Design review of a minibinder against a Lacticaseibacillus alpha/beta hydrolase

The binder covered the N-terminal strand of an alpha/beta hydrolase from Lacticaseibacillus, together with a neighboring, largely hydrophobic patch and a few outlying charged residues. The target sequence may represent only one domain of the protein.

Target sequence: MAQQLNLYYDDIHQLALDLYAPRGAAKAGIIMIHGGGWFRGDKRKEADWAKRLNDRDFFVIAPNYRENTAGHWPAPLVDMDRLWTWIQKRDLPFNKRAIAAVGGSAGGNMAVEMAIKYGIPAVSSVAF

Starting binder, 63 residues: MQTITERFFDEEDYEEAREEIKDNPDVDGEEARREEDDEDGESVIVFTYRLKDGAYNKIPIRR

Folding the sequences together gives this model.
């Protein structure tokens, strides 16, 4: 089991992601999108959930994206396009056709947008 | 330079990564330390290294 932290998927805005590999073979991938606060949203907040998903044999990708003063809507959606391109290009240890987006609050909105755009399942919590 | 942190829960996985990174010409320093994971006290090796910009795309995704 390994975790790779702060890998960049966008150099222009220096956007990073964390990867959480399960102990066994991953049965699917999950993009776990943080909800964020006005300037304190960060992929690091997803670590506990990522480890719980690892226990269920999911490979977890937890990205940062532009929010608050770093960018306005639709900048976070543009960042997800860049993330999606990164995911398609990298040799990831799961079947890329078995991938879903998960998020709450603003991250849940992002998960729904990705489901619409890329035809992948999403789980969204609308609680604030 | 970009700082990469990898966390390994198995010594063998760390040793494989360390040997790979040690031979990487784009690496400009590495260090490792042992910690206990605060959830279950399991030993974890925290491996930190610096990479030239863009080189992170050449680092394999760990399994």
């Amino acid at each position: 089991m390994a975790q790779q932290l702060n890998l960049y998927y966008d150099d222009i805005h220096q956007l990073a992601l964390d990867l959480y590999a399960p102990r066994g073979a991953a049965k699917a991938g999950i993009i776990m999108i943080h909800g964020g606060g006005w300037f304190r949203g960060d992929k690091r907040k997803e670590a506990d959930w990522a480890k719980r998903l690892n226990d269920r044999d999911f490979f977890v990708i937890a990205p940062n994206y532009r929010e608050n003063t770093a960018g306005h809507w639709p900048a976070p959606l543009v960042d997800m396009d860049r993330l999606w391109t990164w995911i398609q290009k990298r040799d990831l240890p799961f079947n890329k056709r078995a991938i879903a987006a998960v998020g709450g609050s603003a991250g849940g909105n992002m998960a729904v947008e990705m489901a619409i755009k890329y035809g992948i399942p999403a789980v969204s919590s609308v609680a604030f | 330079m970009q700082t990469i942190t990898e966390r390994f829960f198995d010594e063998e996985d760390y040793e494989e990564a360390r040997e790979e990174i040690k031979d990487n010409p784009d690496v400009d320093g590495e260090e490792a330390r042992r910690e206990e994971d605060d959830e279950d006290g399991e030993s974890v090796i925290v491996f930190t290294y610096r990479l030239k910009d863009g080189a992170y795309n050449k680092i394999p995704i760990r399994r």

All structures and binding effects described here were computed, and confirming them would take experiments.

In the starting model, the binder's first strand paired with the target strand through backbone hydrogen bonds, from binder T5 to target L5 and from binder R7 to target Q3. The binder's C-terminal loop lay against the same strand and reached the hydrophobic patch. Each candidate was made from the working design, the best at that point, and compared with it.

The first candidate, I4V, scored level with the starting design. Binder I4, in the first strand, rested against target L7, and valine kept that contact. Both side chains are hydrophobic and branched at the beta carbon, which suits a strand, and the loss of a methyl group made no evident difference here. The substitution was not kept.

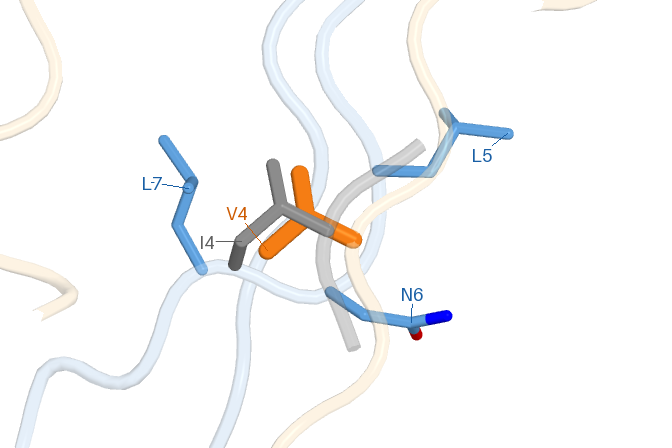
Binder substitution I4V near target L5, N6 and L7, with the old side chain in gray, the new one in orange and target residues in blue. Each close-up shows one of several predicted models, with close polar atoms joined by dashes; the text goes by what most predictions agree on, which may be fewer bonds.

Q2M with F9Q ranked far lower. Binder Q2 had touched target Y8, while F9, in the loop after the first strand, had lain against target M1 and Q3 and shared a backbone hydrogen bond with M1. The candidate could not be placed reliably on the target, so its new contacts were unknown, and neither substitution could be blamed separately.

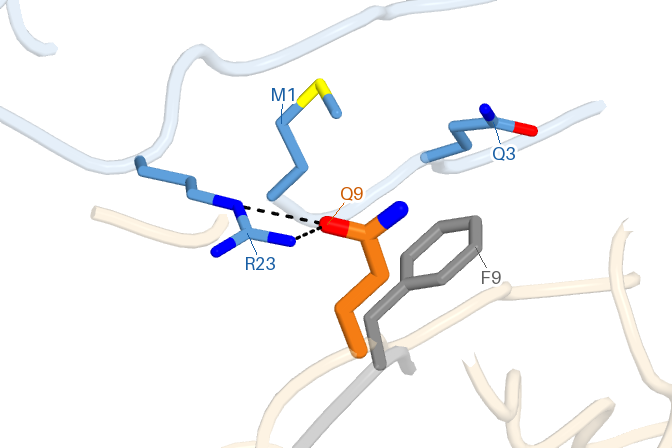
Binder substitution F9Q with target M1, Q3 and R23.

R62I was predicted to be severely damaging. Binder R62, in the C-terminal loop, had contacted target A2 and Q4 and hydrogen-bonded to Q4 through its backbone. Isoleucine has the same backbone groups, but its branched, nonpolar side chain may have fitted this spot poorly. The model gave no dependable arrangement against which to check that idea.

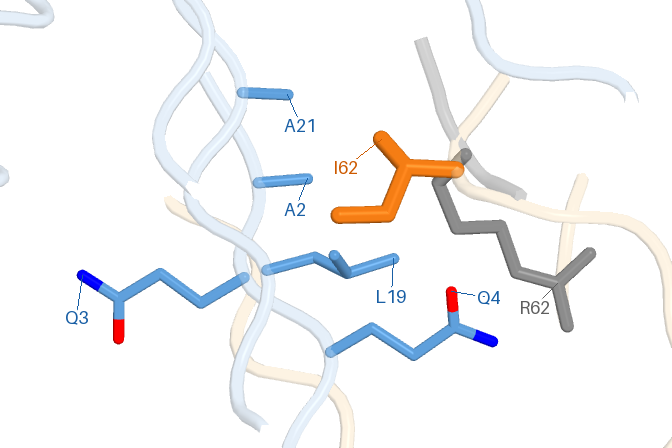
Binder substitution R62I with target A2, Q3, Q4, L19 and A21.

The pair R7K and E42L scored below the working design. Lysine preserved the strand pairing and the contacts with target Q3 and L5, but lacked arginine's side-chain hydrogen bond to Q3. Leucine, in the binder's third strand, removed the salt bridge from E42 to target R23. Binder F9 also lost its backbone bond to target M1, while binder N57 gained a hydrogen bond to target R90. The lost polar interactions were a plausible cause, though their shares could not be separated.

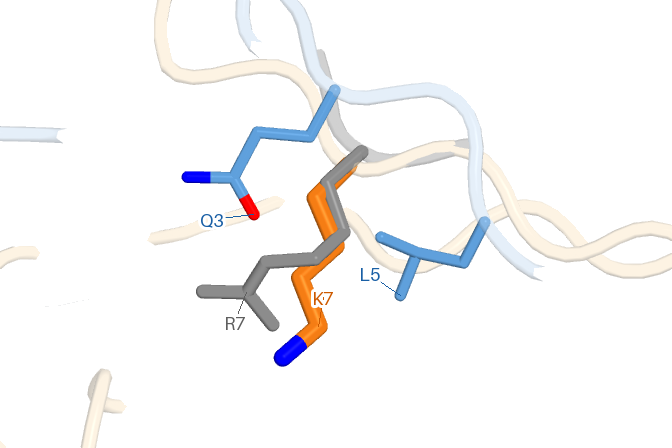
Binder substitution R7K with target Q3 and L5.

E6Q was predicted to destabilize the complex greatly. Binder E6 had sat against target Q4, midway along the paired strands, and with glutamine the binder's position became uncertain. The substitution removed a negative charge while keeping nearly the same shape. E6 had no salt bridge to the target, so its contacts did not explain so large an effect.

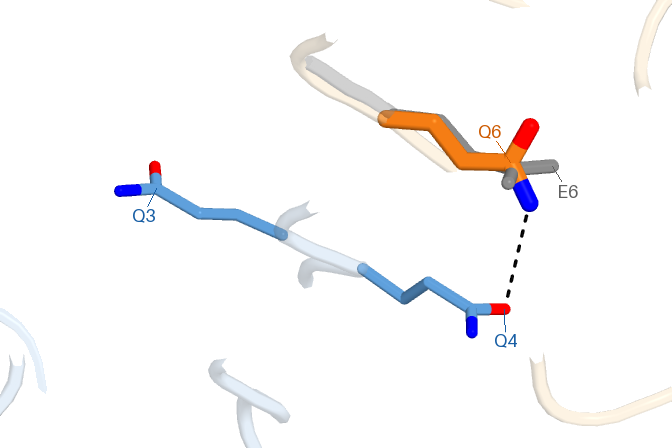
Binder substitution E6Q with target Q3 and Q4.

F9W ranked higher and became the working design. Tryptophan retained the backbone bond to target M1 and the contacts with M1 and Q3, and it also reached target A2. Its larger ring system probably helped by covering more of the target's N-terminus.

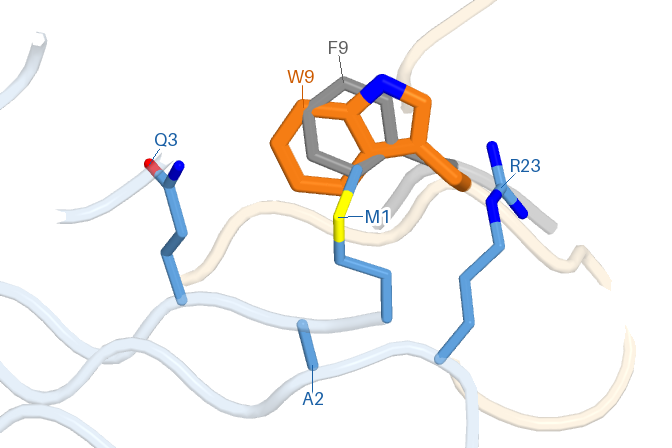
Binder substitution F9W with target M1, A2, Q3 and R23.

At the same position, W9D scored below the new working design. Aspartate formed a salt bridge with target R23, still touched M1 and hydrogen-bonded to its backbone, but gave up the contacts with A2 and Q3. Binder E42 lost its own bridge to R23, so one ion pair simply replaced another. Small gains in the binder's C-terminal loop apparently did not make up for the missing aromatic surface, and W9 stayed.

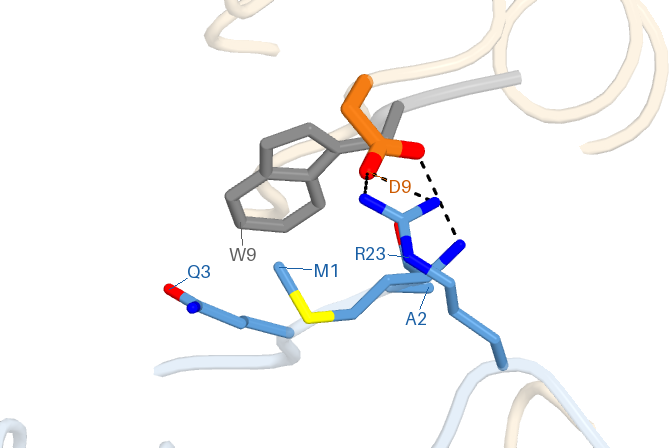
Binder substitution W9D with target M1, A2, Q3 and R23.

T5I combined with R7L was predicted to be damaging. Both strand positions kept their backbone pairing and their contacts, with target L5 and Q3 respectively. Leucine could not reproduce arginine's side-chain hydrogen bond to Q3, and binder W9 lost its backbone bond to target M1. New hydrogen bonds appeared from binder T3 to target N6 and from binder N57 to target W86 and R90. These mixed changes did not show which substitution was costly.

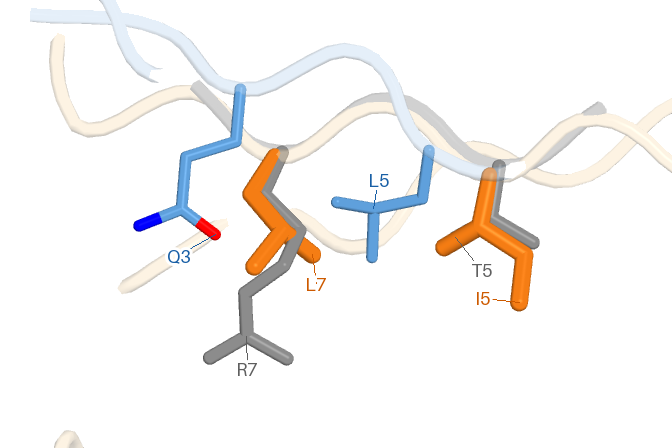
Binder substitutions R7L and T5I with target Q3 and L5.

I61L scored far below the working design. Binder I61 had occupied the hydrophobic patch, among target L19, F59, W86, R90 and L92. Leucine kept the other contacts but no longer reached F59, and hydrogen bonds gained by binder Q2 and N57 did not compensate. Because the two side chains are isomers, the result suggested that the position of the branch mattered to the fit.

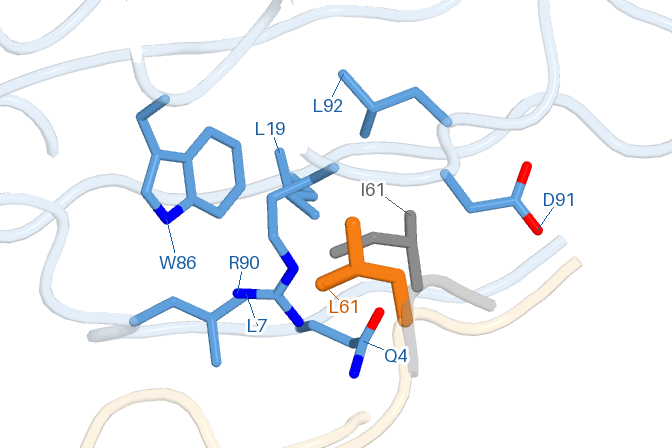
Binder substitution I61L with target residues including L19, W86, R90 and L92.

R7Y together with Y56R ranked much lower. The first substitution replaced the arginine that hydrogen-bonded to target Q3. The second removed an aromatic ring in the binder's C-terminal loop that had lain against target Y8 and D11. An arginine there could in principle pair with D11, but the model found no trustworthy placement for the binder, and the two effects remained entangled.

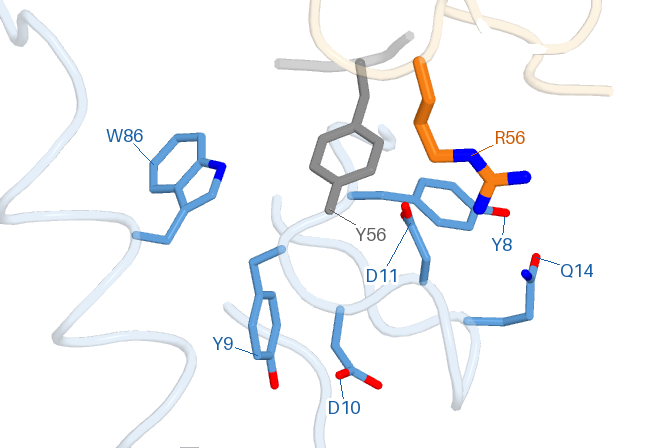
Binder substitution Y56R with target residues including Y8, Y9, D10 and D11.

I61V was predicted to be tolerated, with no clear gain, and was not kept. Valine touched target L19, F59, L92 and P93 but left W86 and R90, which formed hydrogen bonds with binder N57 instead. Like isoleucine and unlike leucine, valine branches at the beta carbon, and it preserved the F59 contact. Shape therefore seemed more important than volume at this position.

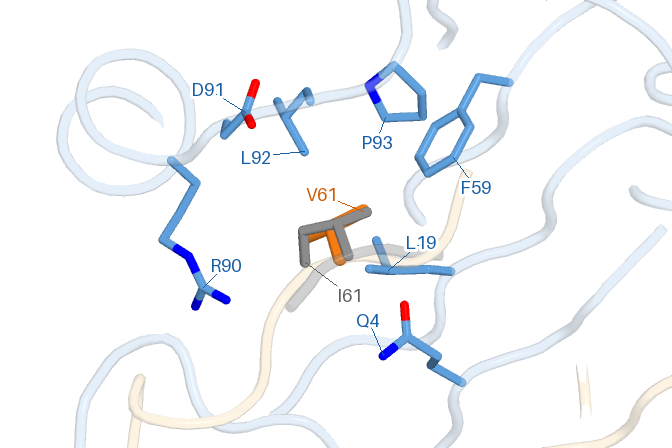
Binder substitution I61V with target residues including L19, F59, L92 and P93.

P60N was predicted to destabilize the complex severely. Binder P60 had hydrogen-bonded through its backbone to target Q4, and the asparagine variant had no well-defined position on the target. Proline restricts backbone rotation, so it may have held the loop in a shape that presented binder I61 to the hydrophobic patch.

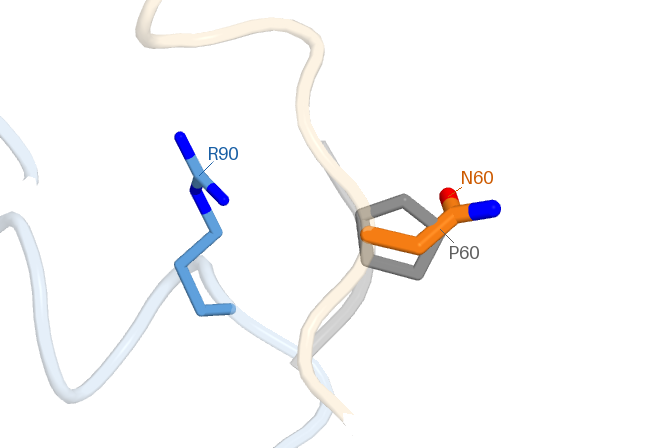
Binder substitution P60N with target R90.

Y56W ranked alongside the working design and was not adopted. Tryptophan maintained tyrosine's contacts with target Y8 and D11 and extended to target Y9. The wider coverage brought no predicted benefit in this part of the loop.

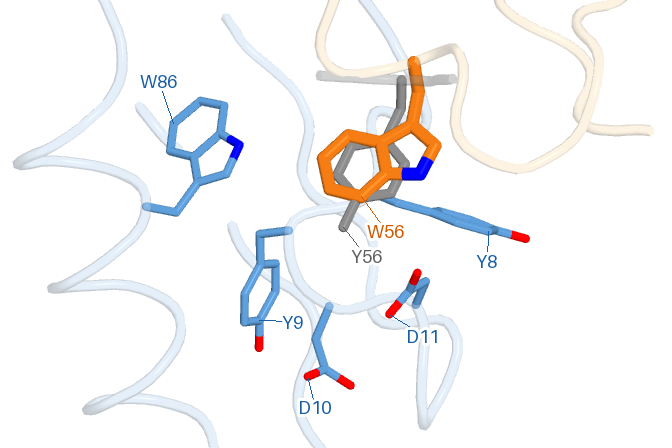
Binder substitution Y56W with target Y8, Y9, D10, D11 and W86.

Q2N with Y56S was predicted to be advantageous, and both joined W9 in the working design. Asparagine still touched target Y8 but lacked the hydrogen bond that Q2 had made to target D11 in the preceding working design. Serine also left D11, stayed against Y8 and hydrogen-bonded to its backbone. Binder N57 gained bonds to target W86 and R90, and binder I59 met target L7, although W9 lost its backbone bond to target M1. The smaller serine may have let the loop settle closer, but neither substitution was tested alone.

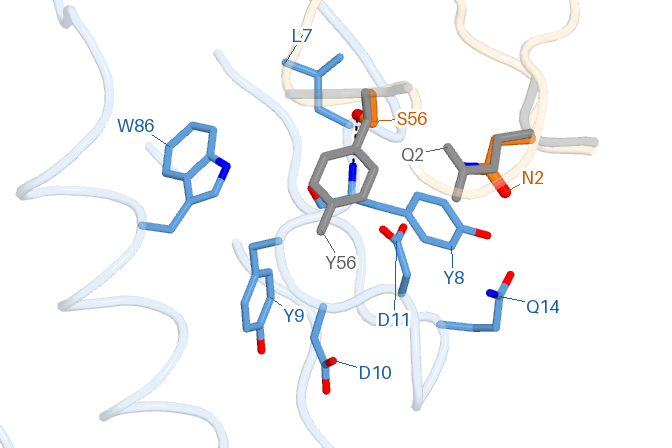
Binder substitutions Y56S and Q2N with target residues including L7, Y8, D11 and W86.

R7L, this time alone, scored far below the working design. Binder R7 had paired its backbone with target Q3 and rested against that residue, whereas the leucine variant could not be positioned with any certainty. R7 showed no side-chain hydrogen bond in this working design, so the loss of such a bond could not be the whole explanation. A long polar side chain may simply have suited the neighboring glutamine better.

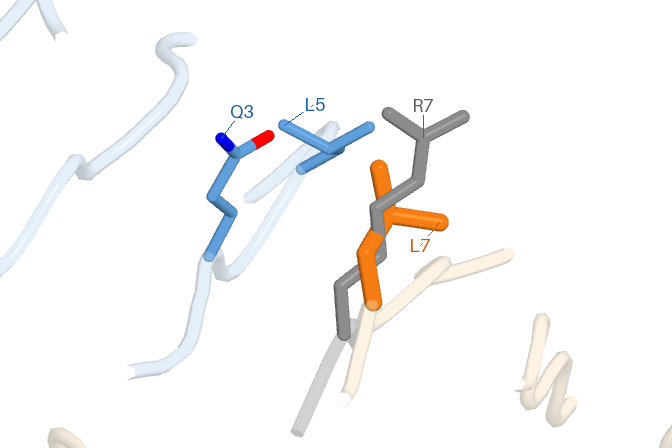
Binder substitution R7L with target Q3 and L5.

R63V was predicted to be strongly damaging. The binder's terminal arginine had touched only target P93, while valine contacted A2, Q3, Q4, L19, A21 and F59 as well. Binder N2 gained a bond to the backbone of target N6, but binder I61 lost target F59, I59 lost target L7, and F8 lost target A2. The new hydrophobic end seemed to compete for the patch and displace existing contacts. As with I61L, a large setback coincided with position 61 leaving F59.

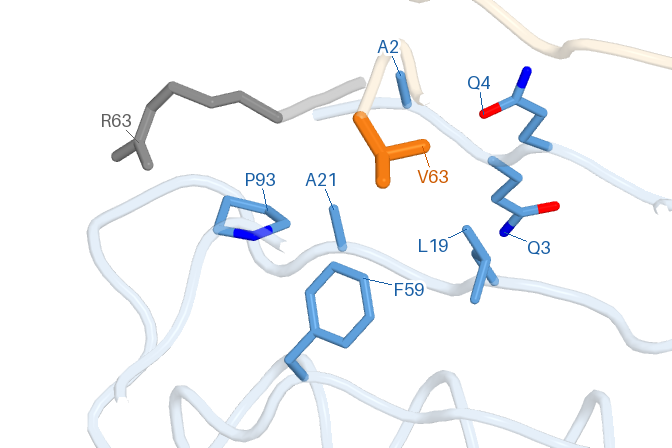
Binder substitution R63V with target A2, Q3, Q4, L19, A21, F59 and P93.

E6Y ranked far lower. In the working design, binder E6 both touched target Q4 and hydrogen-bonded to it, and tyrosine left the arrangement of the complex unresolved. Since a similarly sized amide and a bulky aromatic had both fared badly, the carboxylate itself probably mattered, although how it did so was unclear.

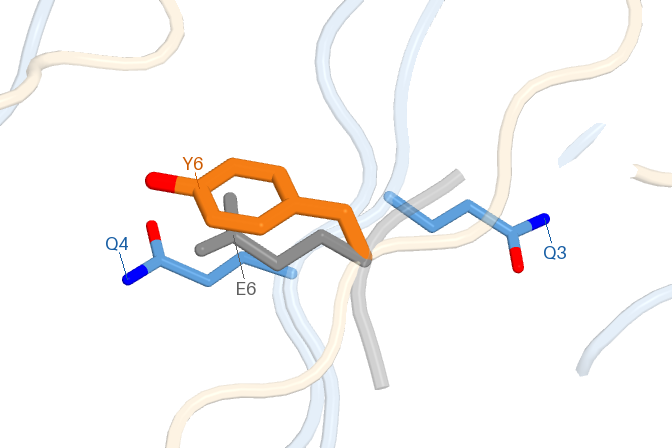
Binder substitution E6Y with target Q3 and Q4.

R62S scored far below the working design. Binder R62 had lain against target Q4 and bonded to it through the backbone, and no reliable contacts could be assigned to serine. Neither this small polar residue nor the nonpolar isoleucine had stood in for arginine, which suggested a role for its length or charge.

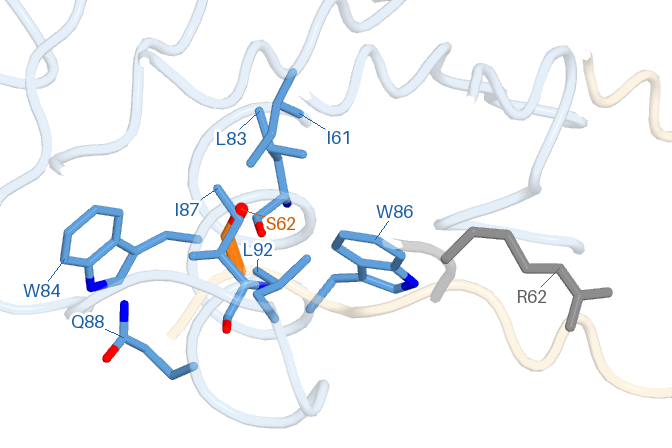
Binder substitution R62S, laid onto the earlier design's pose, with target residues including L83, W84, W86, I87 and L92.

I4V, retried on the working design containing N2, W9 and S56, was predicted to stabilize the complex and was kept. Valine contacted target L7 just as isoleucine had. The difference appeared at binder N2, which gained hydrogen bonds to the backbone and side chain of target N6. The smaller residue may have allowed a strand adjustment that asparagine could exploit, which would fit the neutral result of I4V when position 2 was glutamine.

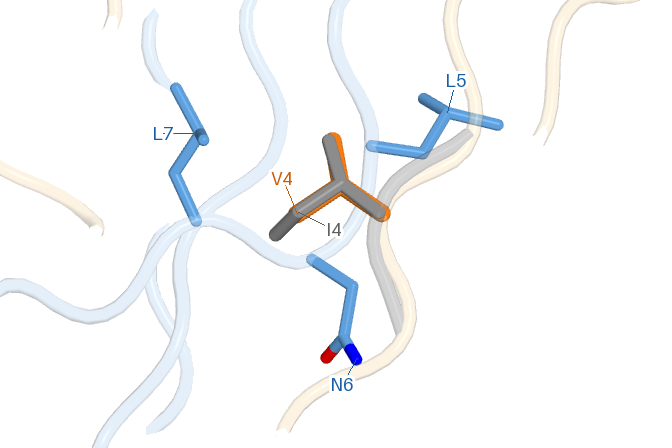
Binder substitution I4V with target L5, N6 and L7.

That candidate was the best overall. It carried Q2N, I4V, F9W and Y56S, ranked far higher than the starting design, and had a confidently predicted interface.

Final binder sequence: MNTVTERFWDEEDYEEAREEIKDNPDVDGEEARREEDDEDGESVIVFTYRLKDGASNKIPIRR

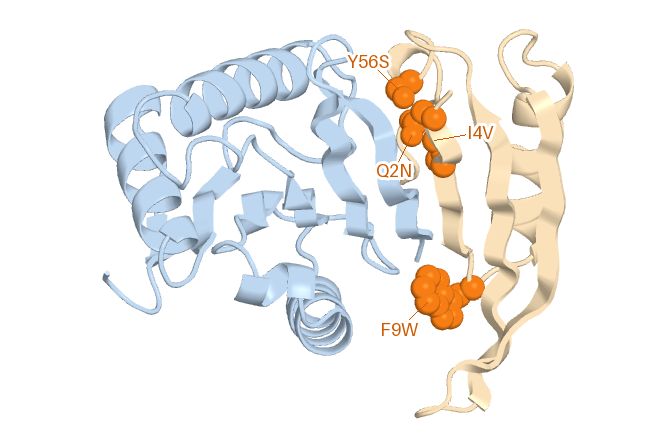
The whole final complex, with the target in pale blue, the binder in pale orange and the side chains that differ from the start as orange spheres.

The predictions favored a binder that paired a strand with the target's N-terminal strand and laid a loop over the adjacent hydrophobic patch. Along the binder strand, T5 and R7 supplied the backbone pairing, and glutamate at 6 and arginine at 7 were preferred in every comparison. A beta-branched hydrophobic residue suited position 4, against target L7, with valine ahead in the later background. A large aromatic at 9, best as tryptophan, covered target M1, A2 and Q3. Short polar residues at 2 and 56 were favored as a pair, ending with hydrogen bonds to target N6 and Y8. At the periphery, binder D40 and E42 formed salt bridges with target K51 and R23, though their individual worth was not established.

In the binder's loop, the predictions favored proline at 60, isoleucine or valine at 61 in contact with target F59, and arginine at 62 and 63. They disfavored leucine at 61, valine at the C-terminus, aspartate at 9, and every tested replacement of E6, P60 or R62. Changes that looked conservative could be very costly, and added contacts were a poor guide when they came at the expense of those already holding the strand and loop in place.